Antibody variants against ZapC

The target is ZapC, a cell division protein from Idiomarina loihiensis. The site spans helices, strands and loops, and mixes many acidic side chains with hydrophobic ones and a few arginines.

Target sequence: MESESHWLWLFNTESGKLSVKLSDTDVFDTPYKPSQLVNIHFNEQMMDIEDATTFQIVSETLEAYPADKMPCAPQNAALNATAWCRFGRPQMPQSWHFQKSDISEWPLERRLCELNSGFDQGLFLILDTDDEFATCLLLSEGMQLSAIKSLRQYHVIKVTLNRLLPATVDLALSAQSNWGQQLA

Starting antibody Fv: VH: QVQLVQSGAEVKKPGASVKLSCKASGYTFTEYYINWVRQAPGKGLEWIARIKPSRGKTYYNEKFQGRATLTADKSTSTAYMQLSSLRSEDTAVYFCARDTPRIWLRGWFDYWGQGTTVTVSS VL: DIVMTQSPSSLSASVGDRVTITCQASVGISSVVAWYQQKPGKAPKALIYSASTEYSGVPDRFTGSGSGTDFTLTISSLQPEDFADYFCQQHFNNPYTFGGGTKVEIK

Computed backbone of the complex, before any changes:
């Protein structure tokens, strides 16, 4: 397991953001500031086995997609996802930025979705869902939400399920799988 | 220490209902899902449903939709499962089990109750 | 529903033996598989989750591996307390489903 190399949670003294020390010379910054986080009373803290496992599963999920179809490196998305799953402050829904869909249920195995603000359509990783809401991490490089507001890569937003769209990359892969299954 | 303590054995006739309880202790009851899993004699395990006690949201295996009803009482930290229209094939040990709170790791069960035997016979 | 096909259904082994149990998912489920041990009259006990992550307090002799559709539980040196039933379970999607089980008996 890659995080067995003693990765540490810390706060970067220059950026003030939650970061992961990957080695003596390599520090990964998340975009998350303390005001967005909870349970952060530490100077340095080892990733626990559940953090490492979360990182592994998210990395594997994203690595299953063709690299040229993804707007991000899987490991970078997985580090940010793990950080938010561990320390992210619960959010109020902000569904009003996004156009409604016909969806009232979302399959757990669909870990990617798209959201459409009317200005932009972005690819998101679903960090959590219940029967009402999804907590979504932006994978696209940025997304305009309104005339004056945008969402930056790896930032997190919570929406009702009826804002979720199937990811284009999943629709393309599903079509390929059905074709292959029919030929076998 | 996390503990799930279940109600005692039940003997029922076909067509009856049964309501099983699962009392949780040693953790924050509202933060974790409670799952119900059954095991017929000499058989494997079958997932029935889960509930998150905070708002009472439930998710059912389609096989049990309409017959199983999950509830939770936050004041007593107790989850309940009612199974109606019992048949002889519902004879099994019924377990309650807790999910982990880590969102990408959920769906596996770290703590289990001792099980409640339900026997359905004419 | 995702079908988990577990094999063998039973095996006989001696203390000190290396035991391997396999589980195959009907569709790709990444690494989202758990393994349980169950002794007669007892509730299952978690051993492994997410294919290879050992649950707290589980002896080092238990290891899990696999990704996609094929998963393995290995007991590197069987101990007297390891004679039990073993089950895999996918925790990838609803409904959660279990393998048929493997009974590990003393030879």
């Amino acid at each position: 397991m890659e995080s067995e190399s003693h990765w540490l949670w810390l706060f970067n003294t220059e950026s003030g953001k939650l970061s992961v020390k990957l080695s003596d010379t390599d520090v990964f910054d998340t975009p998350y500031k303390p005001s967005q986080l909870v349970n952060i009373h530490f100077n340095e803290q080892m990733m626990d086995i559940e953090d490492a496992t979360t990182f592994q599963i998210v990395s594997e999920t994203l690595e299953a997609y063709p690299a040229d179809k993804m707007p991000c490196a899987p490991q970078n998305a997985a580090l940010n996802a793990t950080a938010w799953c561990r320390f992210g402050r619960p959010q109020m829904p902000q569904s009003w930025h996004f156009q409604k869909s016909d969806i009232s249920e979302w399959p757990l195995e669909r870990r990617l979705c798209e959201l459409n603000s009317g200005f932009d359509q972005g690819l998101f990783l679903i960090l959590d869902t219940d029967d009402e809401f999804a907590t979504c991490l932006l994978l696209s490089e940025g997304m305009q939400l309104s005339a004056i507001k945008s969402l930056r890569q790896y930032h997190v937003i919570k929406v009702t399920l009826n804002r979720l769209l199937p990811a284009t990359v999943d629709l393309a892969l599903s079509a390929q799988s059905n074709w292959g299954q029919q030929l076998a | 220490q996390v503990q799930l303590v279940q109600s005692g054995a039940e003997v029922k006739k076909p067509g009856a209902s049964v309501k099983l309880s699962c009392k949780a202790s040693g953790y924050t009851f509202t933060e974790y899902y409670i799952n119900w899993v059954r095991q017929a004699p000499g058989k494997g395990l079958e997932w029935i449903a889960r509930i998150k006690p905070s708002r009472g949201k439930t998710y059912y295996n389609e096989k049990f939709q309409g017959r199983a009803t999950l509830t939770a009482d936050k004041s007593t930290s107790t989850a309940y499962m009612q199974l109606s229209s019992l048949r002889s094939e519902d004879t099994a040990v019924y377990f309650c089990a807790r999910d982990t709170p880590r969102i990408w790791l959920r769906g596996w069960f770290d703590y289990w109750g001792q099980g409640t035997t339900v026997t359905v016979s004419s | 529903d995702i079908v988990m096909t577990q094999s063998p259904s039973s095996l006989s082994a001696s203390v000190g033996d290396r035991v391997t149990i396999t589980c195959q998912a009907s569709v790709g489920i990444s690494s989202v598989v758990a393994w349980y041990q169950q002794k007669p009259g007892k509730a299952p006990k978690a051993l492994i989750y997410s294919a290879s992550t050992e649950y707290s307090g589980v002896p080092d002799r238990f290891t899990g591996s696999g990704s996609g559709t094929d998963f393995t539980l290995t007991i590197s040196s069987l101990q007297p307390e390891d004679f039990a039933d073993y089950f895999c379970q996918q925790h990838f999607n609803n409904p959660y489903t279990f393998g048929g089980g493997t009974k590990v008996e003393i030879k």

Every binding verdict here comes from a prediction, and the structures too are computed rather than measured. Antibody residues are marked HC (heavy chain) or LC (light chain), and unmarked residues belong to ZapC. Numbering is sequential along each chain. Each mutant is made from, and compared with, the best design so far, called the parent.

Mutant 1. Might the HC p.Arg55Asn + LC p.Val32Arg variant be expected to bind ZapC more poorly? Result: Yes, far poorer binding is expected. In the parent, HC Arg55 in CDR-H2 forms salt bridges with Asp130 and Glu132, while LC Val32 in CDR-L1 only grazes Ile57. The mutant cannot be placed reliably on the target, so its contacts are unknown. Removing a positive charge from beside an acidic loop may be costly, as may bringing one close to hydrophobic Ile57, but the two effects cannot be separated. The starting design remains the parent.

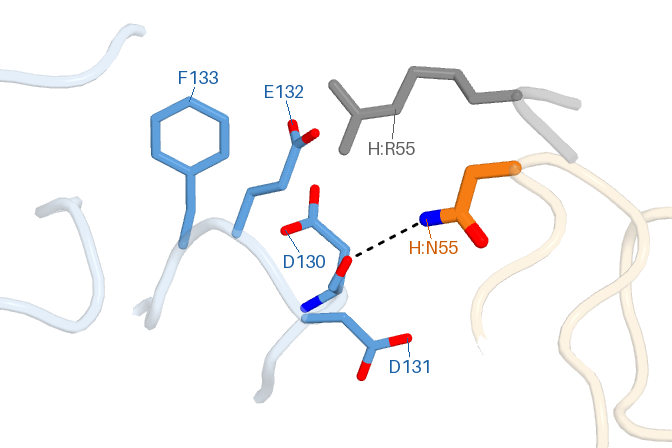
HC p.Arg55Asn, with the old side chain in gray, the new one in orange, and ZapC Asp130, Asp131, Glu132 and Phe133 in blue. These views use one predicted model apiece and draw its polar contacts as dashes; the text follows the consensus of the predictions, so the two can differ.

Mutant 2. How would LC p.Val32Phe + LC p.Thr53His change the interaction with ZapC? Result: It is predicted to change little. LC Phe32 rests against Ile57 and Arg111, reaching further than the valine. In CDR-L2, LC Thr53 contacts Ile49 and hydrogen-bonds to ZapC's own Thr53, whereas the histidine touches and hydrogen-bonds to Gln56. Elsewhere, HC Ile103 gains contacts, but HC Arg102 loses its salt bridge to Asp51. Gains and losses may cancel, and neither substitution is kept.

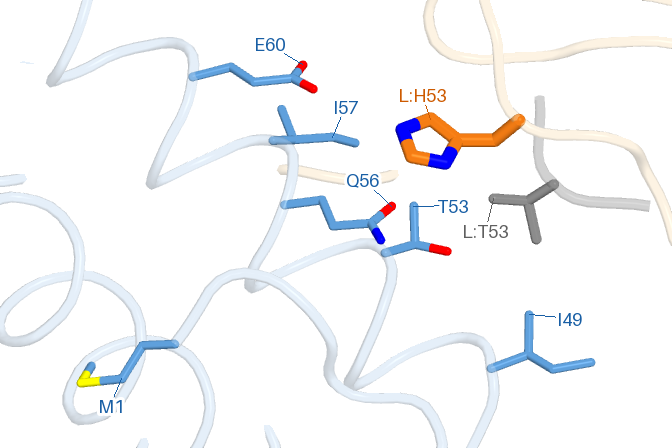
LC p.Thr53His, shown with ZapC Ile49, Thr53, Gln56 and Ile57.

Mutant 3. Does the HC p.Ile103Tyr + LC p.Val32Tyr variant hold on to ZapC more tightly? Result: Seemingly yes; its predicted grip is far tighter. HC Ile103 in CDR-H3 lies against Cys85, Leu127 and Asp128. The tyrosine leaves Cys85, spreads along Ile126 through Thr129, and hydrogen-bonds to Arg111 and the Leu108 backbone. A ring tipped with a hydroxyl appears to suit this partly hydrophobic, partly polar surface. LC Tyr32 meets Ile57 and Arg111, much as phenylalanine does in mutant 2. That resemblance hints at a larger role for HC Tyr103, but neither substitution is tested alone. Both pass into the new parent.

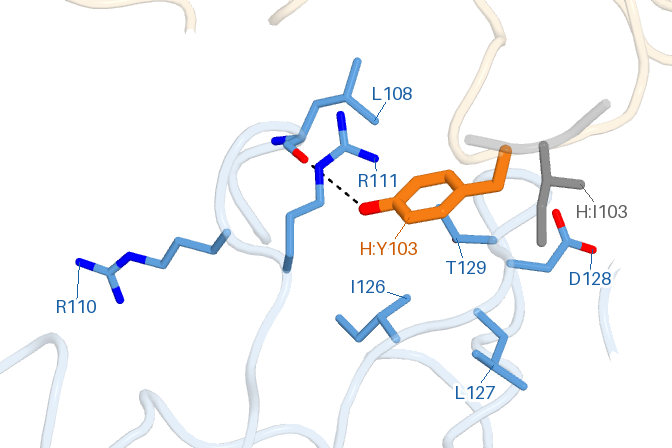
HC p.Ile103Tyr, shown with ZapC Leu108, Arg111 and Ile126 through Thr129.

Mutant 4. Might HC p.Trp104Gln + LC p.Asn94Trp be expected to weaken binding? Result: Yes, much weaker binding is expected. HC Trp104 in CDR-H3 nestles among Ile57, Val58, Thr61, Arg111, Leu125 and Leu127. Glutamine hydrogen-bonds to the backbone of Ile126 and Leu127, but its packing shrinks to Thr54 and Leu127. Salt bridges from HC Arg55 to Glu132 and from HC Arg102 to Glu50 also disappear. In CDR-L3, LC residue 94 touches Leu108 before and after. Losing a large ring from a mostly hydrophobic pocket is the likelier cause, although the LC substitution may contribute. The parent stays.

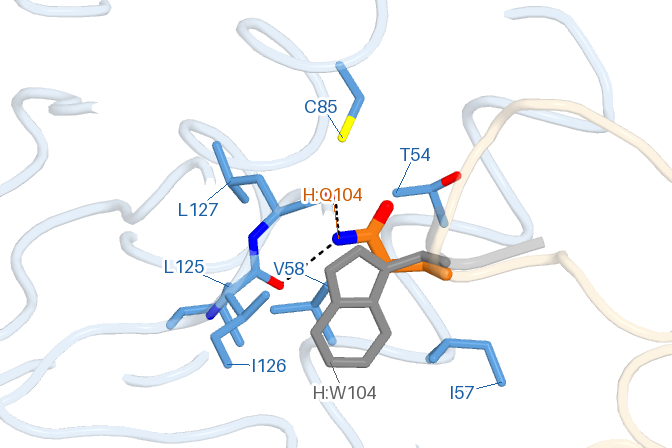
HC p.Trp104Gln, shown with ZapC Thr54, Ile57, Val58 and Leu125 through Leu127.

Mutant 5. How would LC p.Phe92Asp + LC p.Asn94Phe change the interaction? Result: By prediction, it would stay about the same. In CDR-L3, LC Phe92 leans on Glu109, and the aspartate exchanges that contact for a salt bridge with Arg111. LC Phe94 touches Leu108, as the asparagine already does. Together, the new charge pair and the new ring bring no evident advantage, and neither is carried forward.

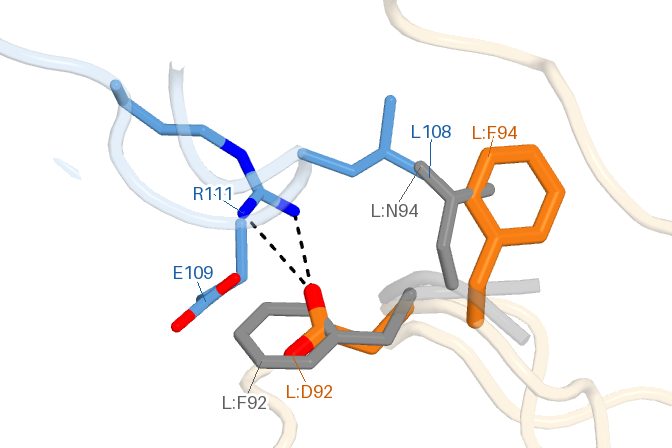
LC p.Phe92Asp + LC p.Asn94Phe, shown with ZapC Leu108, Glu109 and Arg111.

Mutant 6. Does the HC p.Lys57Leu + LC p.Asn94Tyr variant grip ZapC more firmly? Result: Seemingly yes; firmer binding is predicted. In this parent, HC Lys57 in CDR-H2 touches Asp131 without forming a salt bridge, so its charge may be dispensable. Leucine lies against both Asp130 and Asp131. LC Tyr94 maintains the contact with Leu108, and LC Ser31 regains a hydrogen bond to Glu60 seen in the starting design. A closer fit at either loop could explain the gain, so the credit belongs to the pair. Both substitutions join the parent.

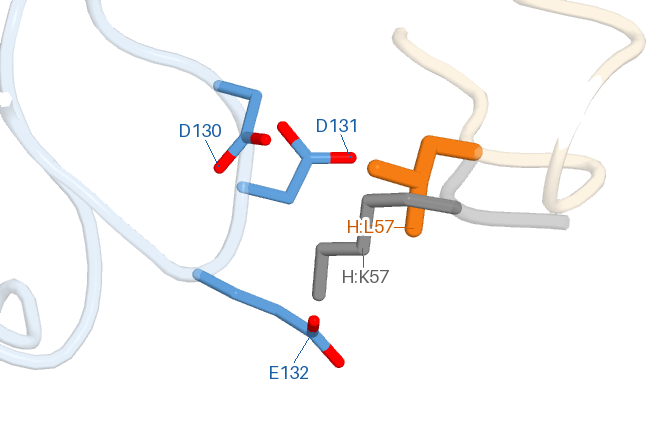
HC p.Lys57Leu, shown with ZapC Asp130, Asp131 and Glu132.

Mutant 7. Might the LC p.Phe92Glu variant be expected to bind more poorly? Result: No; predicted binding is similar. Glutamate sits against Glu109, as the phenylalanine does. Two neighboring acids could repel, yet no clear penalty appears, which suggests that the interface depends little on this side chain. The parent is unchanged.

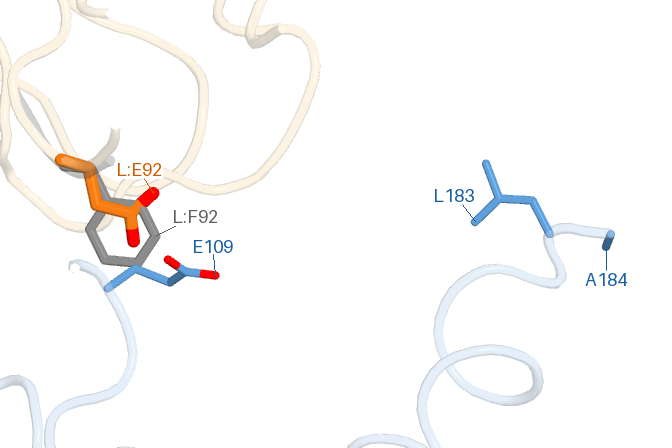
LC p.Phe92Glu, shown with ZapC Glu109, Leu183 and Ala184.

Mutant 8. How would LC p.Phe92Lys alter the interaction? Result: It likely wouldn't, as computed binding is about the same. The ring's contact with Glu109 gives way to a lysine that merely brushes Leu108, Glu109 and Arg111. No salt bridge forms, showing that an opposite charge nearby does not guarantee a pairing. The substitution is not kept.

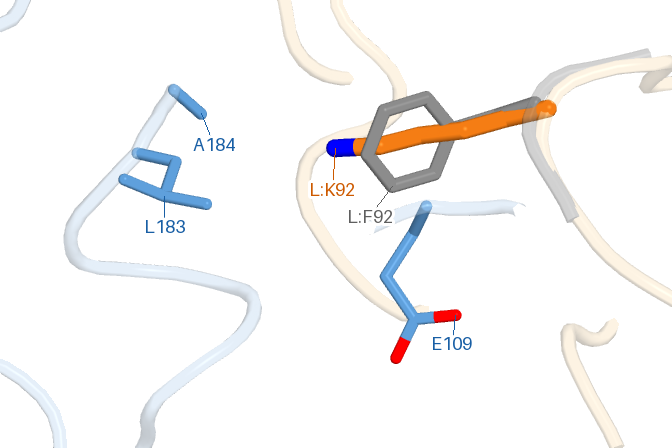
LC p.Phe92Lys, shown with ZapC Glu109, Leu183 and Ala184.

Mutant 9. Does the LC p.Asn93Arg variant hold on to ZapC more tightly? Result: Seemingly yes; a tighter hold is predicted. LC Asn93 in CDR-L3 touches Glu109 and hydrogen-bonds to it. Arginine keeps the contact but loses the bond, while HC Leu57 shifts from Asp130 to Glu132. These contacts do not readily explain the gain. General attraction to an acidic surface is plausible, although the arginine makes no salt bridge in this structure. This mutant becomes the parent.

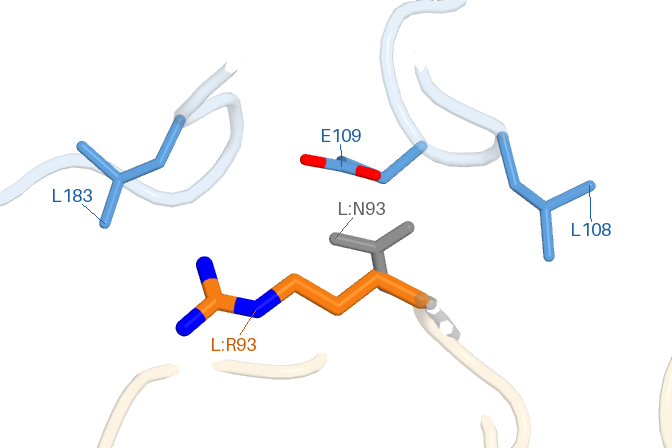
LC p.Asn93Arg, shown with ZapC Leu108, Glu109 and Leu183.

Mutant 10. Might LC p.Val27Gln be expected to weaken binding? Result: No; binding is expected to be similar. LC Val27 in CDR-L1 has no consistent partner on ZapC, whereas glutamine reaches Trp179 near the target's C-terminus. LC Arg93 also gains a salt bridge with Glu109. The added contacts yield no clear benefit, and the parent stays.

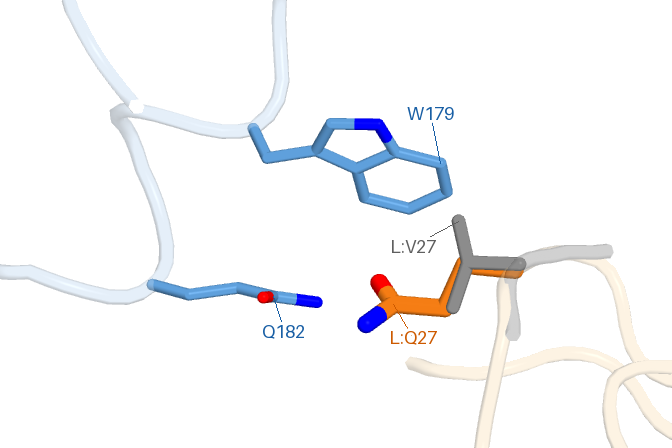
LC p.Val27Gln, shown with ZapC Trp179 and Gln182.

Mutant 11. How would LC p.Val27Lys change the interaction? Result: Little change is predicted. Unlike valine, lysine reaches the terminal Ala184. LC Phe92 also picks up Leu183, while HC Arg55 loses its salt bridge to Asp130. Chain ends are often mobile, which may explain why neither glutamine nor lysine profits from touching this one. The valine is retained.

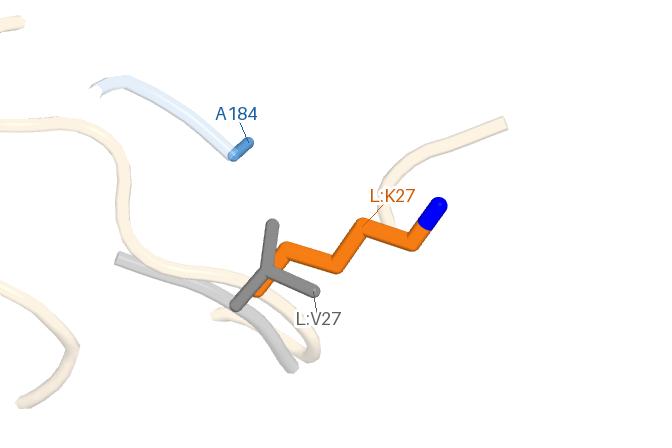
LC p.Val27Lys, shown with ZapC Ala184.

Mutant 12. Does the HC p.Thr58Arg variant grip ZapC more tightly? Result: Seemingly not; its predicted grip stays similar. HC Thr58 in CDR-H2 scarcely reaches Asp131. The arginine hydrogen-bonds to that residue through its own backbone, so the new charge finds no direct partner. HC Leu57 regains Asp130, and LC Tyr32 no longer rests on Arg111. The parent is unchanged.

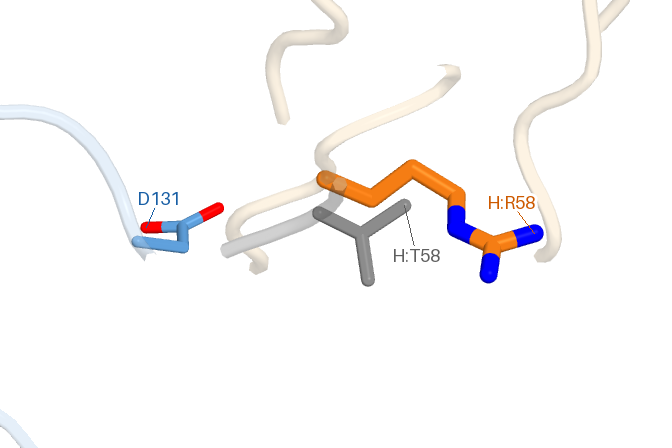
HC p.Thr58Arg, shown with ZapC Asp131.

Mutant 13. Might the LC p.Ser50Ile variant be expected to bind more poorly? Result: No; it is predicted to bind slightly better. LC Ser50 in CDR-L2 only skims ZapC Thr53 and Ile57, and isoleucine settles against both, with no contact changes elsewhere. The larger hydrophobic side chain probably fills a small gap beside the helix. The substitution is carried forward.

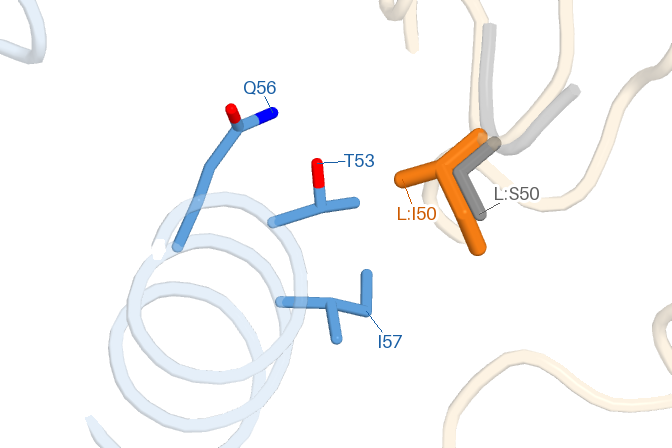
LC p.Ser50Ile, shown with ZapC Thr53, Gln56 and Ile57.

Mutant 14. How would LC p.Phe92Asn change the interaction? Result: It is expected to stay much the same. Where phenylalanine leans on Glu109, asparagine makes only glancing contact with Leu108, Glu109 and Arg111. Hydrogen bonds from HC Arg102 to Thr54 and from HC Tyr103 to Arg111 also drop out, without evident cost. As with aspartate, glutamate and lysine, the position appears tolerant. The parent stays.

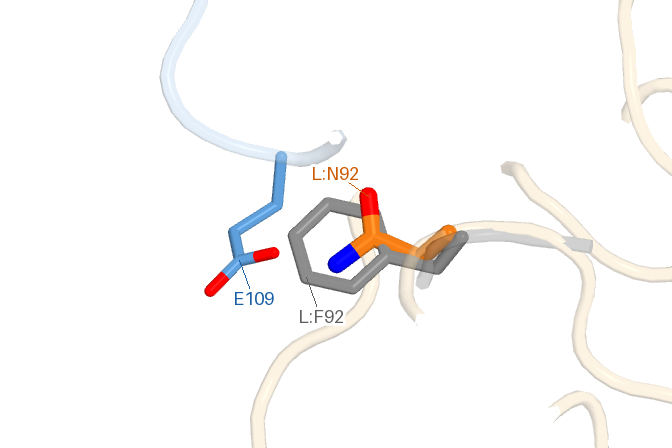
LC p.Phe92Asn, shown with ZapC Glu109.

The best design overall is mutant 13, which is predicted to bind far better than the start. It carries HC p.Lys57Leu + HC p.Ile103Tyr + LC p.Val32Tyr + LC p.Ser50Ile + LC p.Asn93Arg + LC p.Asn94Tyr.

Final sequence: VH: QVQLVQSGAEVKKPGASVKLSCKASGYTFTEYYINWVRQAPGKGLEWIARIKPSRGLTYYNEKFQGRATLTADKSTSTAYMQLSSLRSEDTAVYFCARDTPRYWLRGWFDYWGQGTTVTVSS VL: DIVMTQSPSSLSASVGDRVTITCQASVGISSYVAWYQQKPGKAPKALIYIASTEYSGVPDRFTGSGSGTDFTLTISSLQPEDFADYFCQQHFRYPYTFGGGTKVEIK

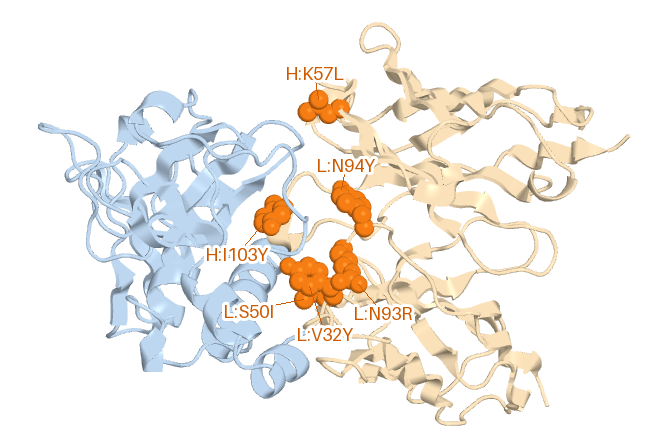
The whole final complex, with ZapC in pale blue, the antibody in pale orange, and side chains that differ from the start as orange spheres.

The predictions favor an interface centered on CDR-H3, with HC Trp104 in the mostly hydrophobic pocket between helix and strand, and HC Tyr103 offering both a ring and hydrogen bonds beside it. Around this core, arginines meet ZapC's acids: HC Arg50 pairs with Asp131, HC Arg55 with Glu132, HC Arg102 with Glu50 and Asp51, and HC Arg106 with Asp128. Of these arginines, only HC Arg55 is varied, so the case for the others rests on modelled contacts.

Single substitutions favor LC Arg93 beside Glu109 and, slightly, hydrophobic LC Ile50 against the helix. Other preferences hold as pairs: HC Tyr103 with LC Tyr32 near Ile57 and Arg111, and HC Leu57 on the acidic loop with LC Tyr94 on Leu108.

The predictions argue against a smaller polar residue at HC 104 combined with tryptophan at LC 94, and against losing HC Arg55 while placing arginine at LC 32. They show little to gain from the side chains tried at LC 27, LC 92 and HC 58, where an added contact or charge leaves expected binding about the same.